Our starting design is a helical minibinder of 94 residues, and its target is alkyl hydroperoxide reductase C.

Target sequence: MLTIGDKFPNYKLKAAVGTDIESAFTEIENTTYEGKWQLVFFYPKDFTFVCPTEIKAFSDLSDEFADRDCQVLAASTDTEFVHLAWRQHHEDLKDLQIPMLADVKRELSSALGILHPEEGVATRATFLVDPQGIIRHVSVTDMSVGRNPKEVLRILDALQTDELCPCNWQPGDDVLKAA

Starting binder: GHHLSNLSDDTIDRMIDRLEELADYYEDRLEDDDNRAENPLAREMLDGMIYILEILRDKGGAEEARRALIDMIDRFEEYYGEDPYIDEVEDYLQ

A model of the two together, with the target as the first chain:
């Protein structure tokens, strides 16, 4: 599995970005958001009991991430057509503000080392990538626990200070100075 | 001779009718205490399949749309088991 300090893999993937078939599909690649941070979070599959509320939670914070020059991206191994159908038919997903990447060939999930070896779907991994394409945070969360997008936002705020942020740091707290 | 996107509108309409009958079955059971979470998901998946079939009928076929239907059928069968109407829809997608 790739970790902090590694370069995020090159990718070029179809994505669902809305609910109108005439405009819901686009193609996103690693350079689409050049100069910005990227939060790329993976989930195993569309049409499940748990994942929709979590995807909505990331999307509800997307304006906060955008204020910090960070694009939020959801990803699974389902096709962009499955993504569109799910966005159309789930109450929590019809107003999503974030793209859903279709890693149908498993190339990105495999390159990241997060593809489940038996199930052939992505694990629930979260990657925070800086403008130079370097991974600055990674987490993988057990299926029984919903992720906390606010924690990722806190980490982004800390990283953007370019200072040493102490334990339990929150935006507005002091940073550590060299002794 | 492989004809993935060569489904007639009449065939697609028949597939939609089968999925609508299953969707009605699960719609009638949305408040069933024993299947409270599972019945809404089944209806949601069936509605999603119907929507993709409508795209195929109205806009023509894409291999990705056919692949999406096969994936959703496999997932539905994983969750809810085999069903003659689902099998019929799957047979048309060959």
């Amino acid at each position: 599995m790739l970790t902090i300090g590694d370069k995020f893999p090159n990718y070029k993937l179809k994505a669902a970005v809305g609910t109108d078939i005439e405009s819901a599909f686009t193609e996103i690649e690693n350079t689409t958001y050049e100069g910005k941070w990227q939060l790329v979070f993976f989930y195993p599959k569309d049409f499940t009991f748990v994942c929709p509320t979590e995807i909505k939670a990331f999307s509800d914070l997307s304006d906060e991430f955008a204020d910090r020059d960070c694009q939020v991206l959801a990803a699974s191994t389902d096709t962009e057509f499955v993504h569109l159908a799910w966005r159309q038919h789930h109450e929590d997903l019809k107003d999503l503000q974030i793209p859903m990447l279709a890693d149908v060939k498993r190339e990105l999930s495999s390159a990241l080392g997060i593809l489940h070896p038996e199930e052939g779907v992505a694990t629930r991994a979260t990657f925070l990538v800086d403008p130079q394409g370097i991974i600055r945070h990674v987490s993988v969360t057990d299926m029984s626990v919903g992720r906390n997008p606010k924690e990722v936002l806190r980490i982004l705020d800390a990283l953007q200070t370019d200072e040493l942020c102490p334990c339990n740091w929150q935006p507005g707290d002091d940073v550590l100075k060299a002794a | 001779g492989h004809h993935l996107s060569n489904l007639s509108d009449d065939t697609i309409d028949r597939m939609i009718d089968r999925l609508e009958e299953l969707a009605d079955y699960y719609e009638d059971r949305l408040e069933d205490d024993d299947n409270r979470a599972e019945n809404p998901l089944a209806r949601e998946m069936l509605d999603g399949m119907i929507y993709i079939l409508e795209i195929l009928r109205d806009k023509g076929g894409a291999e990705e749309a056919r692949r999406a239907l096969i994936d959703m059928i496999d997932r539905f069968e994983e969750y809810y088991g085999e069903d003659p109407y689902i099998d019929e829809v799957e047979d048309y997608l060959q």

The binder's third helix lies along the target's F47, F49, A85 and H89, reaching I21 at its far end. Its fourth helix covers the target's F81 and V82 and brings charged side chains up to K45 and D78. Every structure and every change in binding here comes from computation, not experiment. Each step makes substitutions in the template, the best design so far.

## Step 1: E38Q, E44M, M72L

We begin with binder E38, which rests on the target's F49; E44, against its F47, H89 and H90; and M72, against its F47 and V82. Together the substitutions are predicted to strengthen binding, and this becomes the template. M44 and L72 keep the same partners, while Q38 only grazes F49. Methionine probably suits those aromatic rings better than a carboxylate does, though we cannot separate the three effects.

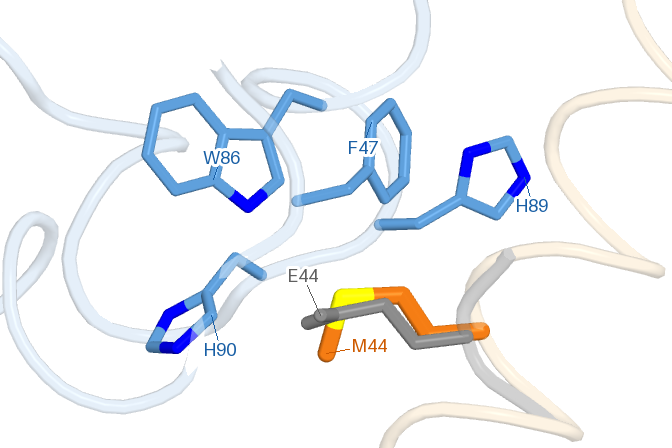
E44M beside the target's F47, W86, H89 and H90, with the old side chain gray, the new one orange and target residues blue. Each close-up shows one of several predicted models, with close polar atoms joined by dashes; the text counts only contacts that most of the models share.

## Step 2: A37S, L41R, R75N

Binder A37 touches the target's F49, and L41 covers its F47, T48 and F49. R75 lies along the target's K45, hydrogen-bonds to the D46 backbone and forms a salt bridge with D78. The variant ranks far lower, with no reliable pose. Plausibly, arginine at 41 puts charge on a greasy patch, while asparagine at 75 is too short and lacks the charge for that bridge.

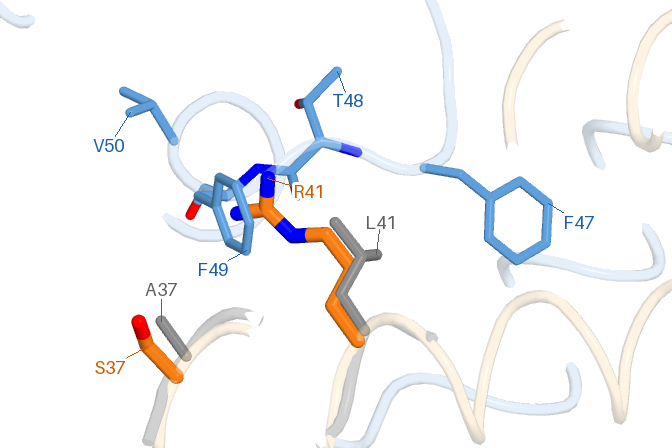
L41R and A37S, overlaid on the earlier pose, with the target's F47, T48, F49 and V50.

## Step 3: A37M, A68L, Y80I

Binder A37 sits against the target's F49 and A68 against its F81; binder Y80 has no lasting contact. The predicted loss is large, and the model cannot place the binder with confidence. Either enlarged alanine might crowd the interface, or replacing Y80 might disturb the binder's own fold.

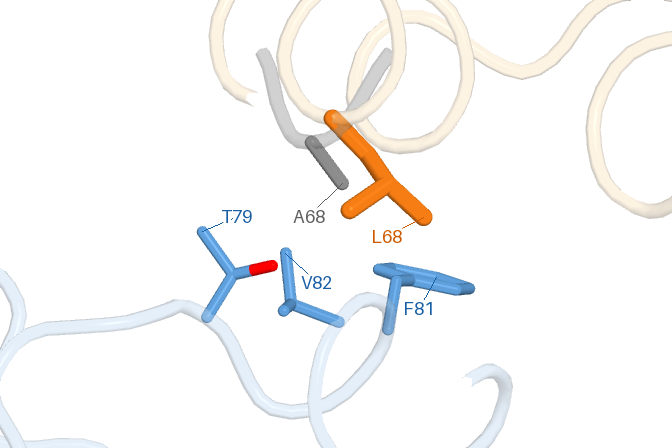
A68L near the target's T79, F81 and V82.

## Step 4: Q38M, E64T, D71L

Binder Q38 brushes the target's F49. E64 touches the target's F81, and both it and D71 face like charges, the target's E80 and D78 respectively. These substitutions are predicted to weaken binding sharply. M38 settles on F49, T64 keeps F81, and L71 just reaches the target's D78 and V82. Binder R75 now sits near the positive charge of the target's K45, but the contacts do not really explain so large a loss.

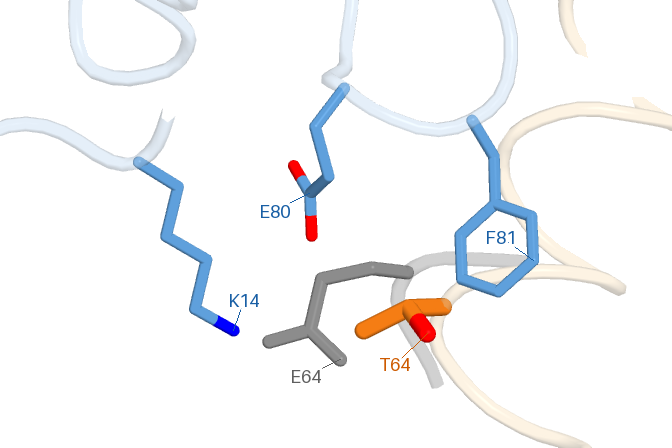
E64T with the target's K14, E80 and F81.

## Step 5: M44Q, L72Y, R75Y

Binder M44 and L72 both press on the target's F47, and R75 bonds to its D46 and D78. The combination is predicted to be severely damaging, and no trustworthy pose emerges. Tyrosine may be too bulky at 72, and at 75 it cannot form a salt bridge.

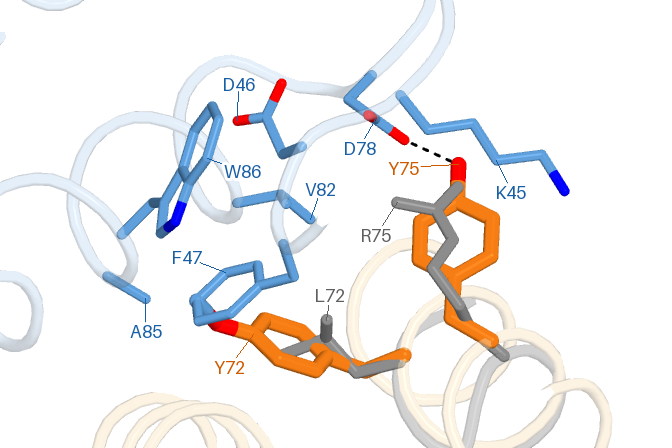
L72Y and R75Y among the target's K45, D46, F47, D78, V82, A85 and W86.

## Step 6: Y51L, E64N, A65I

Binder Y51 lies across the target's L84, A85, Q88 and H89. E64 and A65 touch the target's F81, with E64 close to its acidic E80. This design ranks higher and becomes the template.

L51 keeps the tyrosine's partners, and I65 stays on F81. N64 meets the target's T79, E80 and F81 and hydrogen-bonds to E80. Nearby, binder I52 shifts from the target's A85 to F81, A68 shifts from F81 to T79, and R67 approaches the like-charged R106. Trading repulsion for a hydrogen bond at 64 is an attractive explanation, although that substitution is never tested alone.

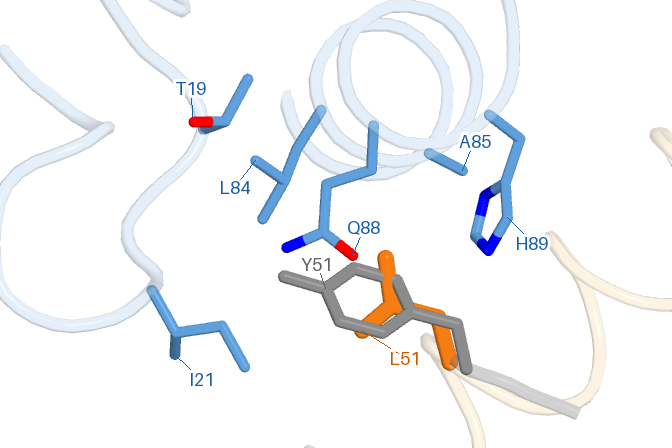
Y51L with the target's T19, I21, L84, A85, Q88 and H89.

## Step 7: K59Y, A62D, A68G

Binder K59 leans on the target's I21 and forms a salt bridge with its E22. A62 skims the target's F81, and A68 rests on its T79. The changes are predicted to be tolerated, with no clear gain, so the template stays. Y59 touches I21 and hydrogen-bonds to E22, perhaps making up for the bridge. D62 lands near the target's negative E80, G68 has only slight contact, and binder I52 picks up the target's V82.

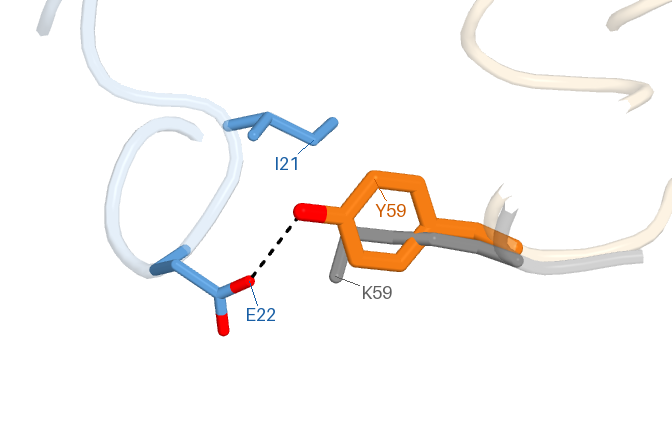
K59Y beside the target's I21 and E22.

## Step 8: A62D, A68G, E90D

The same alanines, by the target's F81 and T79, now change along with binder E90, which makes no steady contact. Predicted binding is essentially unchanged, and we keep the template. D62 again neighbors the target's E80, G68 grazes its T79 and V82, and D90 stays clear. The methyl group at 68 appears dispensable.

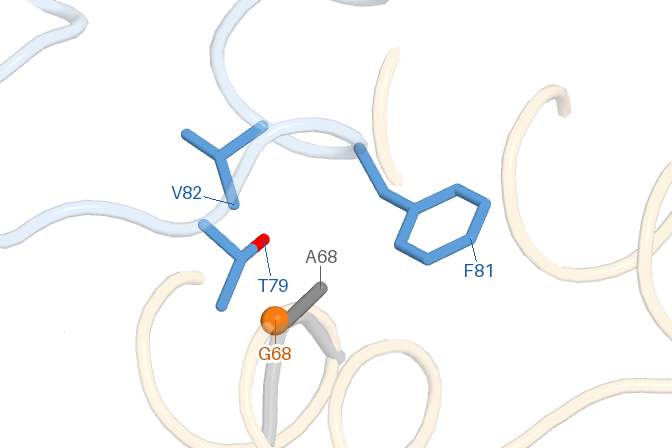
A68G with the target's T79, F81 and V82.

## Step 9: D33G, K59Y, I65A

Binder D33 is off the interface, K59 meets the target's I21 and E22, and I65 sits on its F81. The variant ranks about level with the template, which is retained. Y59 keeps only I21, so the bond to E22 seems optional. A65 still touches F81, which binder A68 regains and I52 leaves. Isoleucine at 65 therefore seems unlikely to be the main source of step 6's predicted gain.

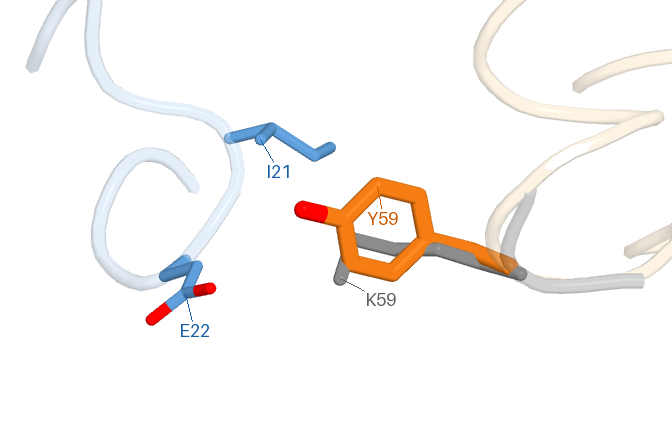
K59Y and the target's I21 and E22.

## Step 10: D71T, L72F, E78R

Binder D71 is near the target's D78, L72 fits against its F47 and V82, and binder E78 pairs with its K45. A steep predicted loss follows, with no dependable pose. Arginine at 78 would turn attraction into repulsion, and a ring at 72 may again be too large.

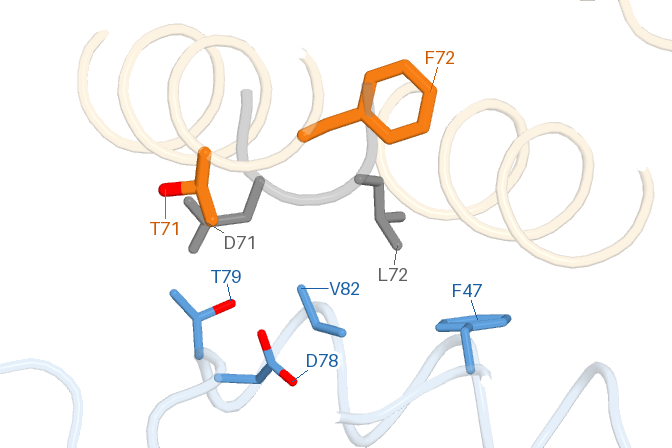
L72F and D71T with the target's F47, D78, T79 and V82.

## Step 11: I52Y, E63I, A68Q

Binder I52 contacts the target's F81, E63 lightly touches its E80 and F81, and A68 lies on its T79. The design ranks much lower, and its placement is uncertain. Crowding is a reasonable guess: glycine is tolerated at 68, whereas leucine and glutamine both appear in large predicted losses. Tyrosine at 52 adds further bulk.

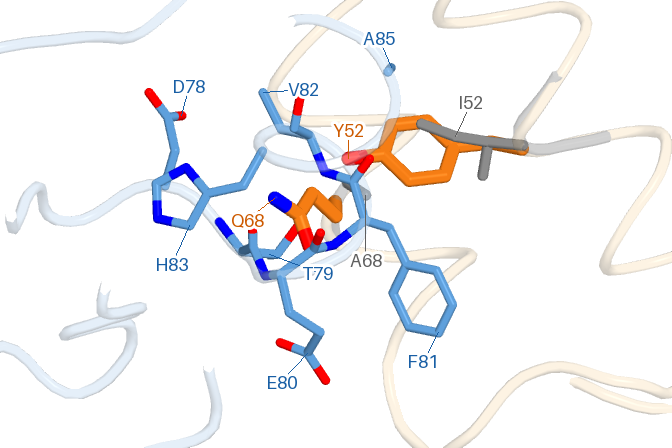
A68Q and I52Y, overlaid on the earlier pose, with the target's D78 through H83 and A85.

## Step 12: L41K, M44A, R75W

Binder L41 and M44 share the target's F47, while R75 holds its D46 and D78. Binding is predicted to weaken greatly, and the model finds no convincing arrangement. The substitutions would strip nonpolar cover from F47 and remove a salt bridge, and either could be costly.

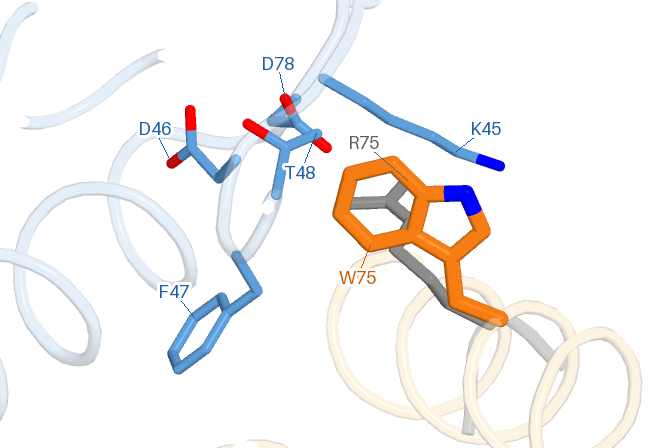
R75W with the target's K45, D46, F47, T48 and D78.

## Step 13: G48A, N64S, R75K

Binder G48 just meets the target's A85 and H89, N64 hydrogen-bonds to its E80, and R75 bridges to its D78. Conservative as they look, these changes are predicted to be very damaging, leaving the pose unresolved. There may be no room for a methyl at 48, serine may fall short of E80, and lysine offers fewer hydrogen-bonding groups than arginine.

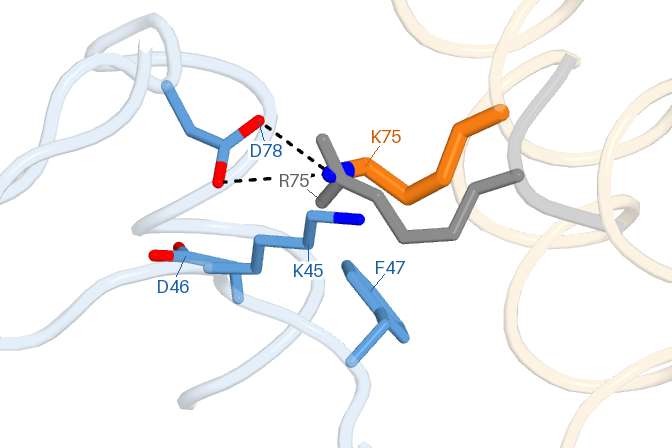
R75K with the target's K45, D46, F47 and D78.

## Step 14: A37D, L41Q, K59Y

Binder A37 brushes the target's F49, L41 spans its F47 through F49, and K59 meets its I21 and E22. This variant falls far down the ranking. Q41 retains only F49; binder M45 loses the target's F47, and M44 trades its H90 for T48. D37 still grazes F49, and Y59 touches I21 and E22. Since K59Y was tolerated earlier, suspicion falls on the added polarity at 41 or 37.

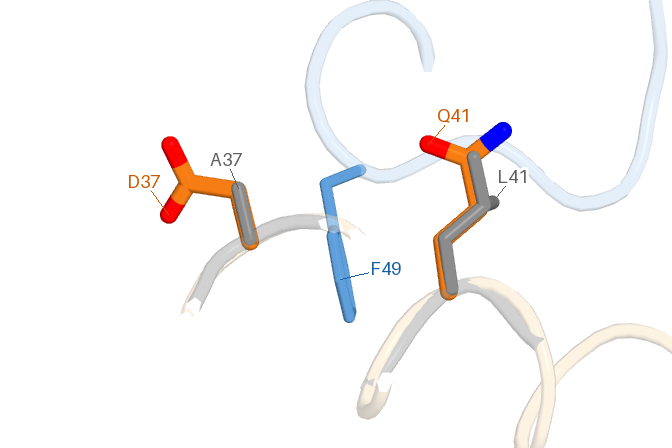
L41Q and A37D beside the target's F49, with the old binder overlaid on the new pose.

## Step 15: L51V, N64V, R75K

Binder L51 reaches across the target's L84, A85, Q88 and H89, N64 bonds to its E80, and R75 engages its K45, D46 and D78. We see a large predicted loss. V51 no longer reaches L84, and V64 keeps only F81. K75 preserves the D78 salt bridge but loses K45 and the backbone hydrogen bond, suggesting that charge alone may not be enough here.

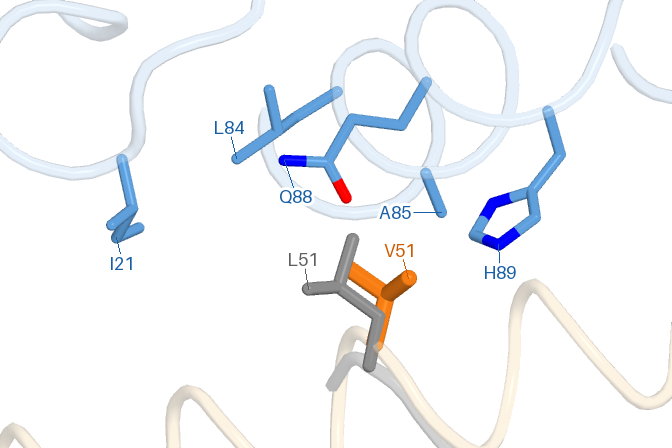
L51V with the target's I21, L84, A85, Q88 and H89.

## What this target asks of a binder

The best design is the template from step 6, carrying E38Q, E44M, Y51L, E64N, A65I and M72L. It ranks far above the start, with a confidently modelled interface.

Final binder: GHHLSNLSDDTIDRMIDRLEELADYYEDRLEDDDNRAQNPLARMMLDGMILILEILRDKGGAENIRRALIDLIDRFEEYYGEDPYIDEVEDYLQ

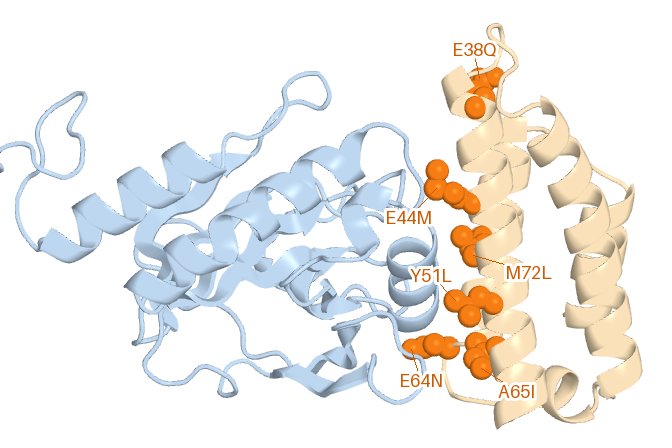
The final complex, with the target pale blue, the binder pale orange and side chains that differ from the start as orange spheres.

Because the substitutions came in groups, lessons about single positions remain inferences. The predictions favor nonpolar, non-aromatic side chains around the target's F47, supplied by binder L41, M44, M45 and L72, and a leucine at 51 that spans the target's L84 to H89 patch. They also favor specific polar partners: binder N64 for the target's E80, R75 for its D46 backbone and D78, and probably E78 for its K45.

Binder positions 59, 62 and 65 allow some variation, while 68 seems best kept small. Avoid polar or charged residues at 41, rings at 72 and replacements for R75: every variant carrying one of these is predicted to bind far more weakly.